Student: The target is a multidrug transporter from unclassified Candidatus Rokubacteria, with this sequence: MASILLVLTSSPASANGERALALSESLADQGHILTLCCLQDGVLLGSDRGPRESRSSLDRLLGRGARWVVLSEDLAARGLTLSSRAFPVDHAGVVALLAGAHDRVIGAL

The binder is a nanobody, and it starts as: QLQLVESGGGLVQAGGSMRLSCAASRNIINVPVGWHRQAPGKQRELVAKIFSTITDYADSVKGRFTISRDNTKNTVYLQMNSLKVEDTAVYYCAAFDLLTVGDYWGQGTQVTVSS

Backbone model:
């Protein structure tokens, strides 16, 4: 069991975004504790503009204790509202998260 | 370790105001903080959250509640105005420390709004 930070930058509707979610679920199935840091198009995760399957995947991850962190600036740039289940951060918050006590950092770009 | 202690709850008449405090045991600069509430027979719901200057509110409290922080006191506040009977709940302070990657909850404080 490890604490893993996943940095997600691709839309959940894209091939890269689908692979990132599949990787995330596989890591959660192995008993790892995940933090999902959503930047750029990765902030579309959980929105109504993304696939229903990606919202279901996110629900499963959060139900397993994953933390969901989003860059507020990238939400605003896309006209998205903050989910009640997400933790908003600014750029300094992203830096703090990257410097945090994780066993692994994976860029799932 | 981060410890959170809520205070300020109690009995208030509808239309009244009340301020809740969440005192943290250390600085909360890198710590998103939220107020949650749970009414009898209902699921716990987010009320408001704050990180740095970023705030967000549940639709049911927008315009009536204000979340703020005092960095010198390591404290997050929830100012509740125009209180309604449906605001009656146990209010919890919760935090996610970005550096330690840890979740922390307070013990809760009861808010009762009488008609």
């Amino acid at each position: 069991m490890a604490s893993i930070l996943l940095v997600l930058t691709s839309s959940p509707a894209s091939a890269n975004g689908e692979r990132a979610l599949a990787l995330s679920e596989s890591l959660a199935d192995q008993g790892h504790i995940l933090t999902l840091c959503c930047l750029q198009d990765g902030v579309l995760l959980g929105s109504d503009r993304g696939p229903r399957e990606s919202r279901s995947s996110l629900d499963r991850l959060l139900g397993r204790g994953a933390r969901w962190v989003v860059l507020s600036e990238d939400l605003a740039a896309r006209g998205l509202t903050l989910s009640s289940r997400a933790f908003p951060v600014d750029h300094a918050g992203v830096v703090a998260l990257l410097a945090g006590a994780h066993d692994r950092v994976i860029g799932a770009l | 370790q981060l410890q959170l202690v809520e205070s300020g709850g109690g009995l208030v008449q509808a239309g009244g105001s009340m301020r809740l405090s969440c005192a943290a045991s250390r600085n909360i600069i890198n710590v998103p903080v939220g107020w949650h509430r749970q009414a009898p027979g209902k699921q716990r719901e987010l009320v408001a959250k704050i990180f740095s200057t970023i705030t967000d509110y549940a639709d049911s409290v927008k315009g009536r509640f204000t979340i703020s922080r005092d960095n010198t006191k390591n404290t997050v506040y929830l100012q509740m105005n125009s209180l309604k009977v449906e605001d009656t709940a146990v209010y919890y302070c919760a935090a996610f420390d970005l550096l330690t990657v840890g979740d922390y909850w307070g013990q809760g404080t009861q808010v009762t709004v009488s008609s």

Where do they meet?

Tutor: The site includes target strand residues Arg67, Val69 and Phe87 to Val89, a helix bearing Gly93, Ala96 and Leu97, and loops around Leu82 and Ala101. The binder's CDR2 lies by Leu82 and Pro88, while CDR1 and CDR3 reach Phe87 and the helix. Numbering runs sequentially along each chain, without an antibody scheme. All structures here are predicted, and the binding outcomes are computed from them rather than measured.

Student: What does I54T do? The binder's Ile54, in CDR2, rests against target Ser72, Pro88, Val89 and Asp90.

Tutor: Computed binding goes down sharply. The variant cannot be placed reliably on the target, so there are no new contacts to read. Threonine is smaller and more polar, and probably covers Pro88 and Val89 less well.

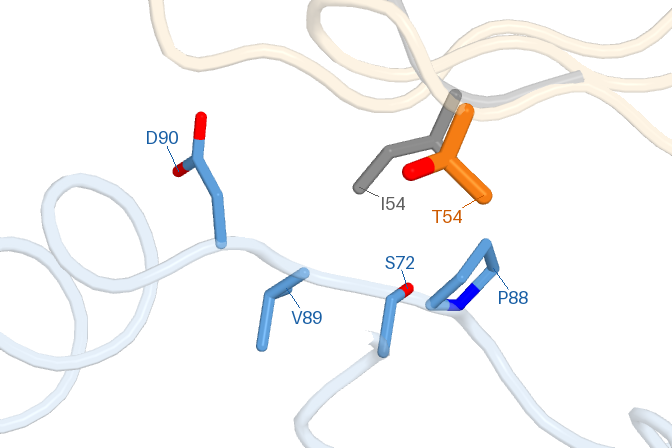
I54T near target Ser72, Pro88, Val89 and Asp90, with the old side chain gray, the new one orange and target residues blue. These views use one predicted model apiece and draw its polar contacts as dashes; a bond that most other predictions lack is treated as absent in the text.

Student: Nearby, binder Asp56 lies against target Leu82. How does D56S fare?

Tutor: It scores below the starting design. Ser56 only grazes Leu82, and binder Lys49 loses its own contact with that leucine. The cost may come from this disturbance of the lysine, which also hydrogen-bonds to the target loop.

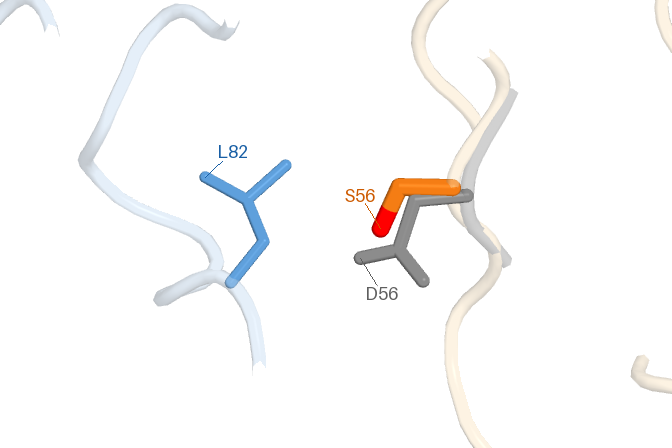
D56S beside target Leu82.

Student: In CDR3, Leu98 sits among target Val89, Gly93, Ala96 and Leu97. What about L98T?

Tutor: That is expected to hurt badly, and no dependable binding arrangement emerges. Target Gly93 has no side chain, which likely leaves a hydrophobic hollow between helix and strand that leucine fills and the shorter threonine cannot.

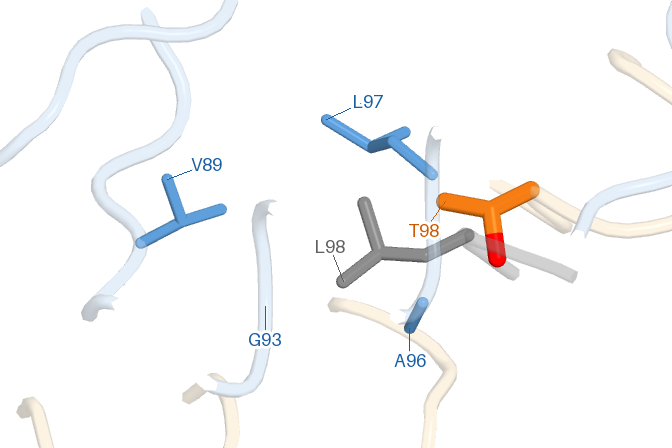
L98T among target Val89, Gly93, Ala96 and Leu97.

Student: Suppose T55R and D103L come together. Binder Thr55 has no steady target contact, while Asp103 in CDR3 forms a salt bridge with target Arg67.

Tutor: The pair comes out ahead in the prediction, and both edits are carried forward. Arg55 finds no lasting partner, and Leu103 trades the salt bridge for contact with target Phe87. Binder Phe96 gains target Thr35, while binder Lys49 and Leu99 stop packing against target Ser84 and Ala99, respectively. Covering an aromatic ring may be worth more than the charge pair, but neither edit can be credited alone.

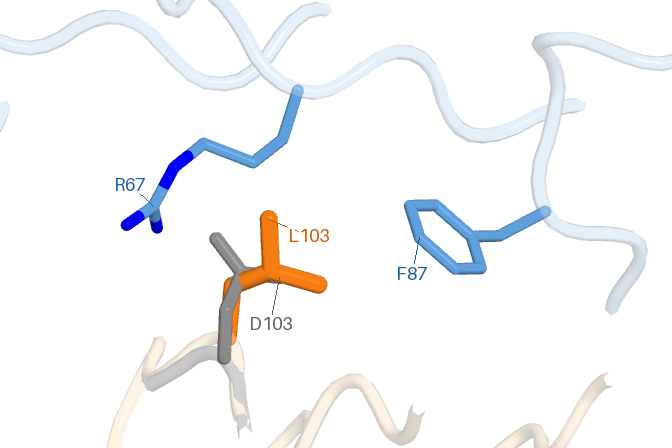
D103L with target Arg67 and Phe87.

Student: Over in CDR1, Asn30 touches target Ala96. What happens with N30G?

Tutor: It scores far below the best design so far, and its position on the target is uncertain. Glycine removes the side chain that meets the helix and may also loosen the binder's loop.

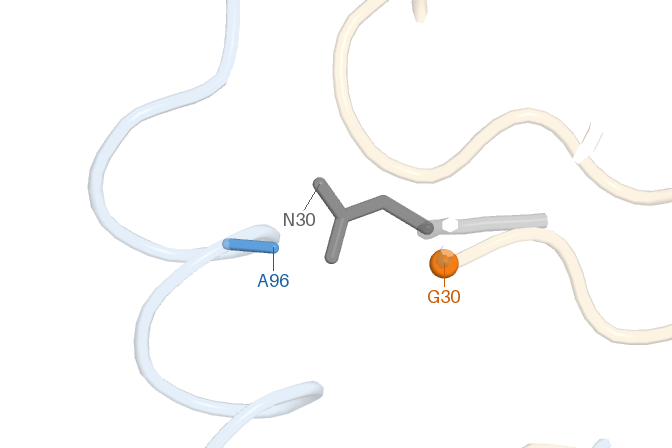
N30G next to target Ala96.

Student: And G102E? Gly102, in CDR3, only brushes target Arg67.

Tutor: Computed binding goes up, so Glu102 joins the best design so far. It too makes only marginal contact with Arg67, so the contacts don't explain the gain. Longer-range attraction between opposite charges is one possibility, and a less flexible CDR3 is another.

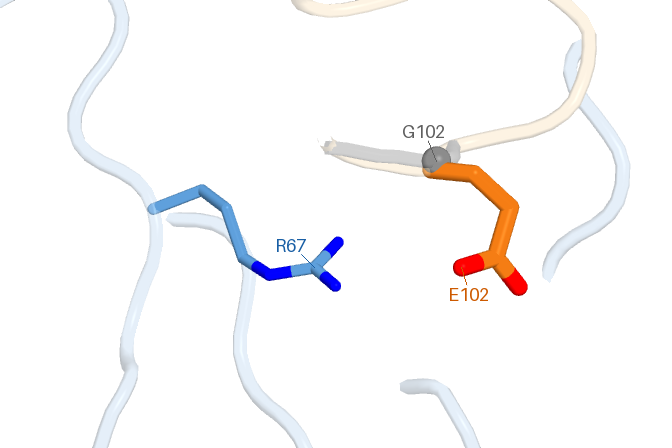
G102E near target Arg67.

Student: Phe51 in CDR2 lies over target Val89 and Gly93. How does F51L compare?

Tutor: It comes out far behind in the prediction, with no trustworthy model of the complex. Leucine is still hydrophobic, so this spot seems to need something more specific, perhaps the flat shape and reach of a phenyl ring.

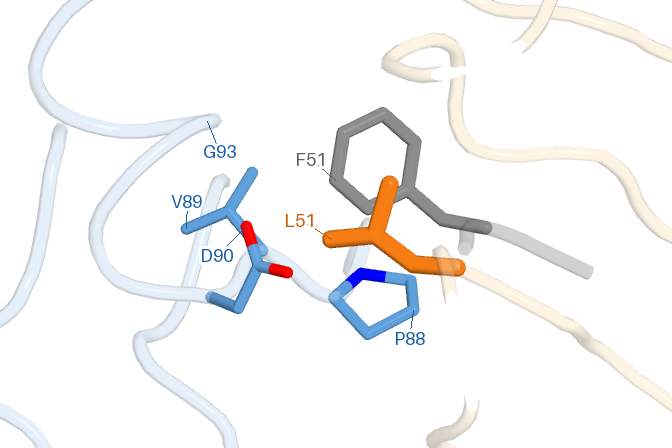
F51L with target Pro88, Val89, Asp90 and Gly93.

Student: What about K49H with L103I? Binder Lys49 touches target Leu82 and Pro88 and hydrogen-bonds to the backbone of Ser83, Ser84 and Ala86. Binder Leu103 meets target Phe87.

Tutor: Together they are expected to hurt a great deal. His49 still touches Leu82 and Pro88, but the backbone bonds vanish. Ile103 contacts target Arg67 and Phe87, and binder Glu102 gains a salt bridge to Arg67. The lost bonds are the likelier cause, since histidine cannot mimic a long side chain tipped with an ammonium group, though the edits aren't separated.

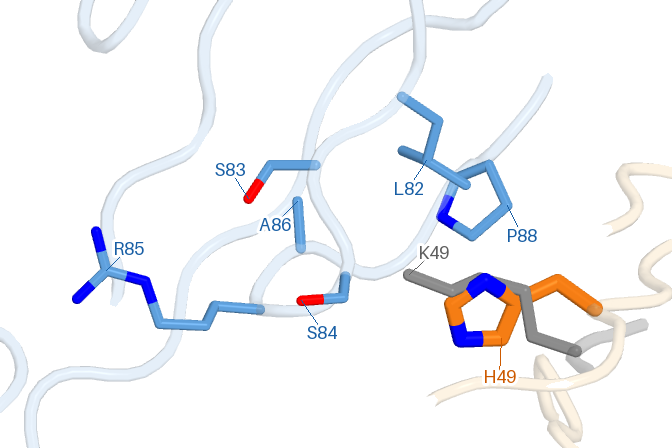
K49H beside target Leu82 through Ala86 and Pro88.

Student: Another variant combines I29R and L103D. Ile29 in CDR1 has no consistent target contact, and binder Leu103 leans on target Phe87.

Tutor: Computed binding goes down steeply. Arg29 makes no steady contact either, Asp103 restores the salt bridge to target Arg67, and binder Phe96 loses target Val69. This fits a preference for hydrophobic cover on Phe87, although Arg29 could be unsettling CDR1.

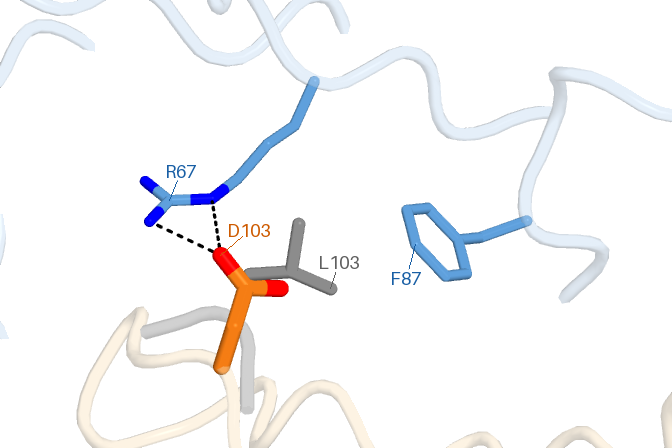
L103D with target Arg67 and Phe87.

Student: How about S52N with L99D? Binder Ser52 hydrogen-bonds to target Asp90. Binder Leu99 touches target Ala96 and shares a backbone hydrogen bond with Ala101.

Tutor: This variant scores below the best design so far. Asn52 keeps the bond to Asp90 and adds packing there. Asp99 keeps the backbone bond but loses Ala96. Putting a charge beside that nonpolar helix surface is a plausible cost, though Asn52 may share the blame.

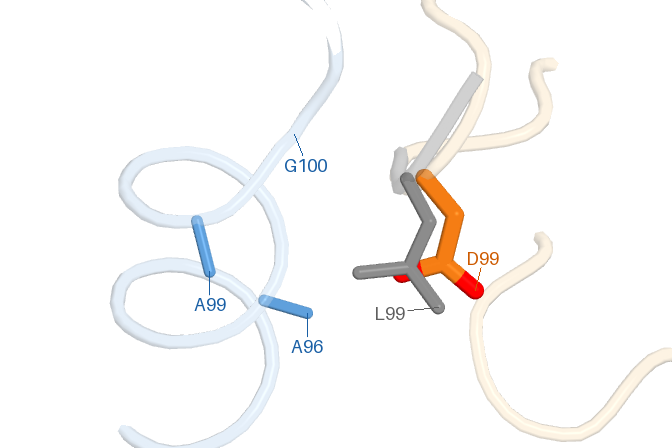
L99D near target Ala96, Ala99 and Gly100.

Student: What does N30G do now that the binder carries Glu102? Asn30 still meets target Ala96.

Tutor: Again it comes out far behind in the prediction. This time the contacts can be read: Gly30 has no stable hold on the target, and binder Ile54 loses target Asp90. That suggests Asn30 helps seat the binder beyond its own small contact.

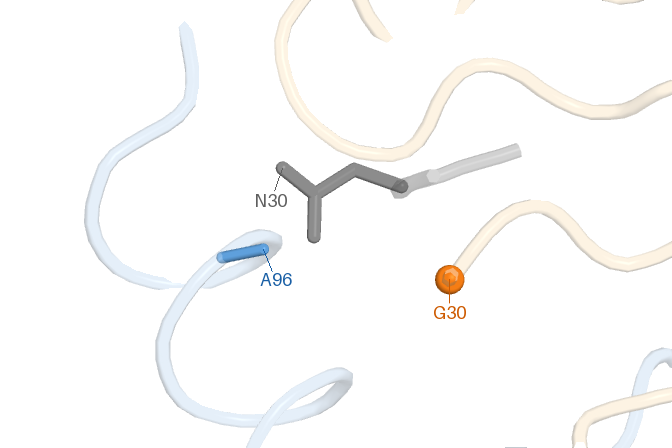
N30G beside target Ala96.

Student: Back at binder Leu98, among target Val89, Gly93, Ala96 and Leu97, what follows from L98Y?

Tutor: Computed binding goes down a long way. Tyr98 retains those neighbours and hydrogen-bonds to the backbone of target Pro88, which binder Pro32 and Phe51 now touch too. However, binder Asn30, Lys49 and Phe51 lose target Ala96, Pro88 and Gly93, respectively. The larger ring probably displaces the surrounding interface. Taken with L98T, this points to a leucine-sized space.

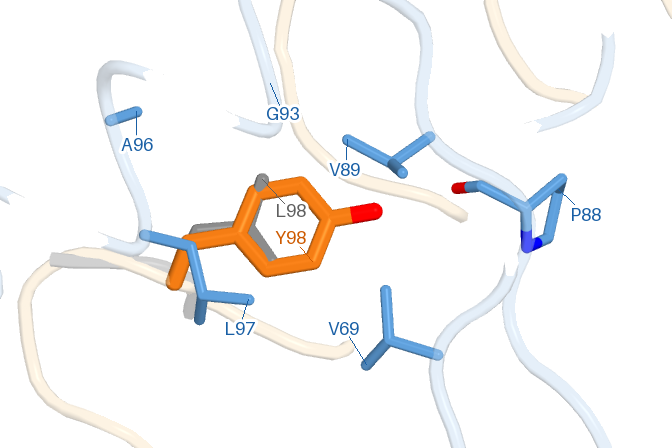
L98Y among target Val69, Pro88, Val89, Gly93, Ala96 and Leu97.

Student: And L99I with L103D? Binder Leu99 has its contact with target Ala96 and backbone bond to Ala101, and binder Leu103 covers target Phe87.

Tutor: The combination scores far below the best design so far and yields no reliable placement. Isoleucine branches close to the backbone and might fit poorly, while aspartate removes a hydrophobic partner for Phe87. Both variants that restore Asp103 fare badly, but each carries another edit.

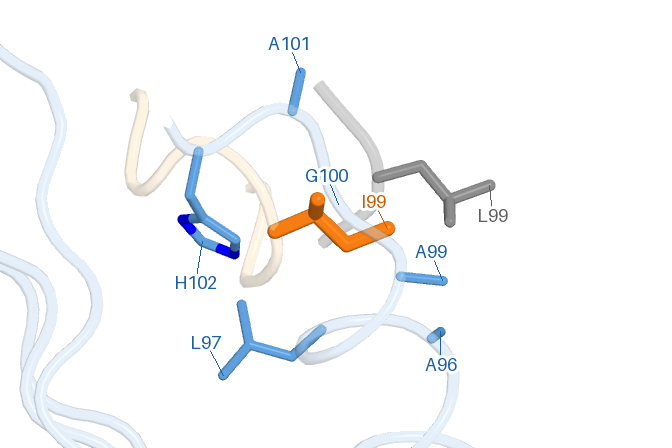
L99I, with the variant laid onto the earlier design's pose, near target Ala96, Leu97 and Ala99 through His102.

Student: Consider D56K with E102Q. Binder Asp56 touches target Leu82, and binder Glu102 sits at the fringe of target Arg67.

Tutor: These are expected to hurt severely. Lys56 touches Leu82 and bonds to its backbone, but binder Lys49 loses both Leu82 and its hydrogen bond to target Ser83. Gln102 remains at the edge of Arg67. A second positive charge may push Lys49 aside, and neutralizing Glu102 may weaken attraction to the arginine. Either or both could matter.

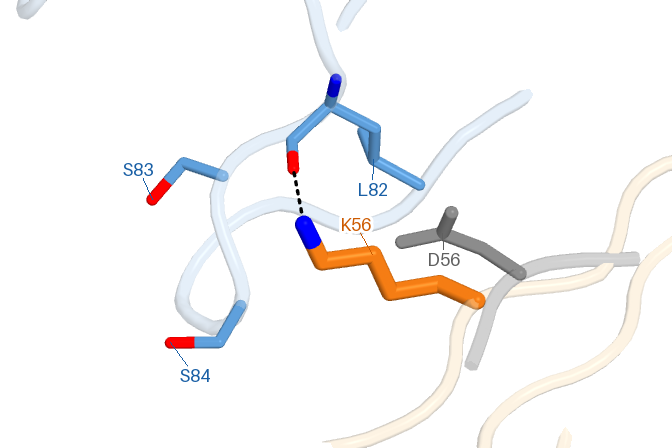
D56K beside target Leu82, Ser83 and Ser84.

Student: F51Y adds a hydroxyl to the binder ring lying over target Val89 and Gly93. What is the result?

Tutor: It comes out far behind in the prediction. Tyr51 contacts target Pro88, Val89 and Asp90, and hydrogen-bonds to the Gly93 backbone instead of resting against that residue. Making room for the hydroxyl probably shifts the ring. As with Tyr98, an added hydrogen bond need not repay an altered fit.

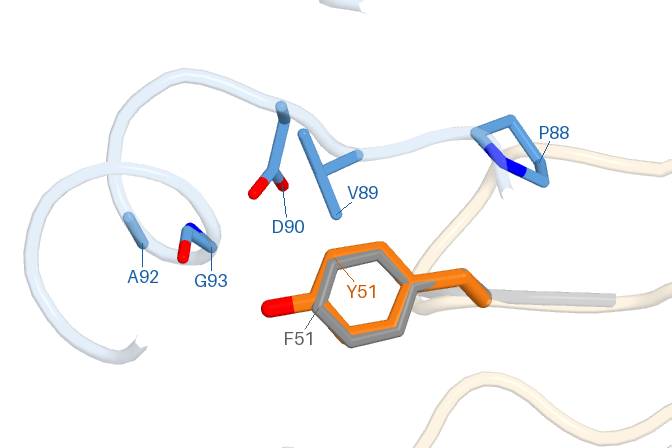
F51Y with target Pro88, Val89, Asp90, Ala92 and Gly93.

Student: Pro32 in CDR1 sits against target Phe87. What does P32N do?

Tutor: Computed binding goes up, and this becomes the best design so far. Asn32 keeps Phe87 and adds a hydrogen bond to the backbone of target Pro88. Binder Leu103 gains target Arg67, while binder Phe96 loses target Val69. Asparagine likely helps by satisfying a backbone group on the strand with little added bulk.

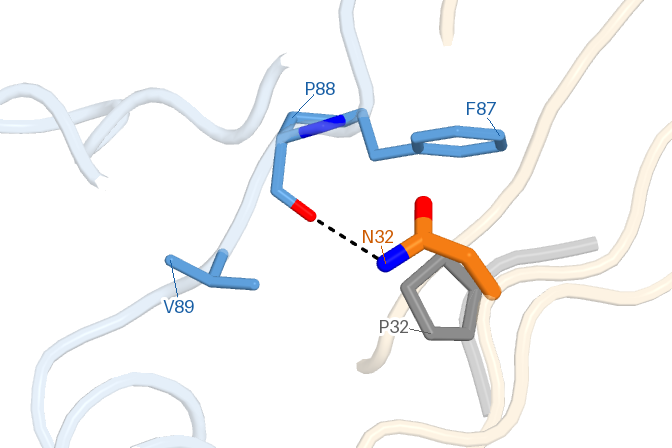
P32N along target Phe87, Pro88 and Val89.

Student: With Asn32 in place, what about D56G, at the binder aspartate touching target Leu82?

Tutor: It scores about level, so Asp56 stays. Gly56 hardly reaches Leu82, which suggests that this contact is dispensable. Unlike the variants with serine or lysine here, this one leaves binder Lys49's contacts intact, and that may be the difference.

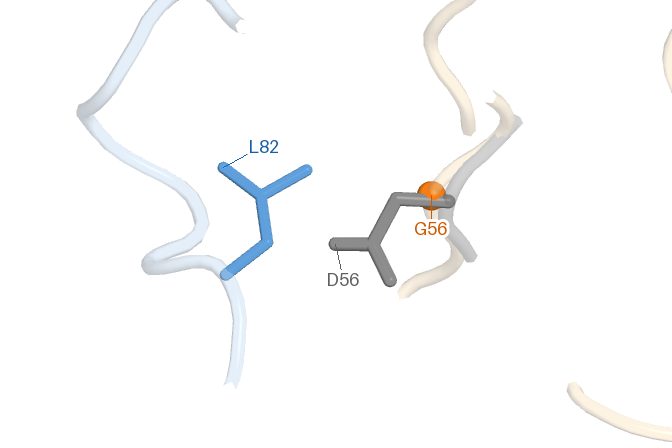
D56G beside target Leu82.

Student: And I28L? Ile28, in CDR1, has no regular contact with the target.

Tutor: Computed binding is essentially unchanged, and Ile28 is retained. Leu28 makes no steady contact either, so the interface probably feels little of this conservative swap.

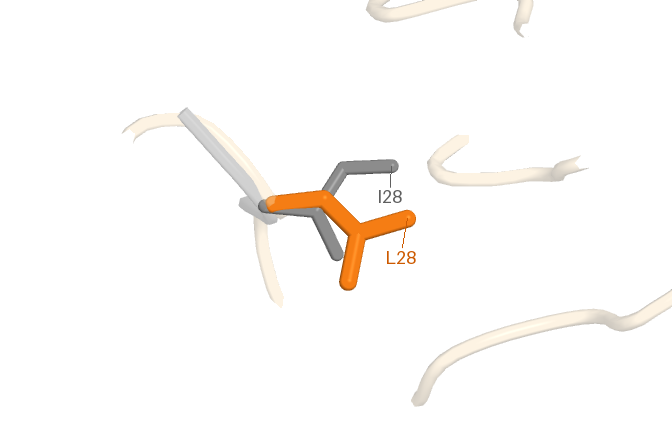
I28L, with no target residue close enough to be drawn.

Student: Which design is best overall?

Tutor: The one carrying P32N, T55R, G102E and D103L. It scores far above the start, and its interface is predicted with confidence. Its sequence is: QLQLVESGGGLVQAGGSMRLSCAASRNIINVNVGWHRQAPGKQRELVAKIFSTIRDYADSVKGRFTISRDNTKNTVYLQMNSLKVEDTAVYYCAAFDLLTVELYWGQGTQVTVSS

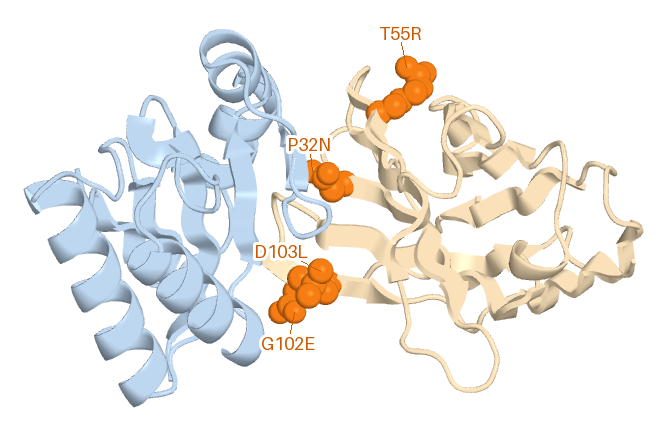
The whole final complex, with the target pale blue, the binder pale orange and side chains that differ from the start as orange spheres.

Student: So what does this target want from a binder?

Tutor: The predictions favor a closely fitted hydrophobic centre: binder Phe51 and Leu98 over target Val89 and Gly93, with binder Ile54 by target Pro88. Smaller replacements at these positions are expected to hurt greatly, as is tyrosine at 51 or 98.

Around that centre, they favor polar groups that reach the target's backbone: binder Asn32 for target Pro88, and probably binder Lys49 for target Ser83, Ser84 and Ala86. They also favor Asn30 against the target helix and Glu102 near target Arg67. Leucines at binder positions 99 and 103 appear to suit target Ala96 and Phe87, though that evidence, like the evidence for Lys49, comes from paired edits. Arg55's own contribution is unknown.

The predictions argue against glycine at binder position 30, changes at 56 that disturb Lys49, and gaining a hydrogen bond or salt bridge at the expense of the existing fit.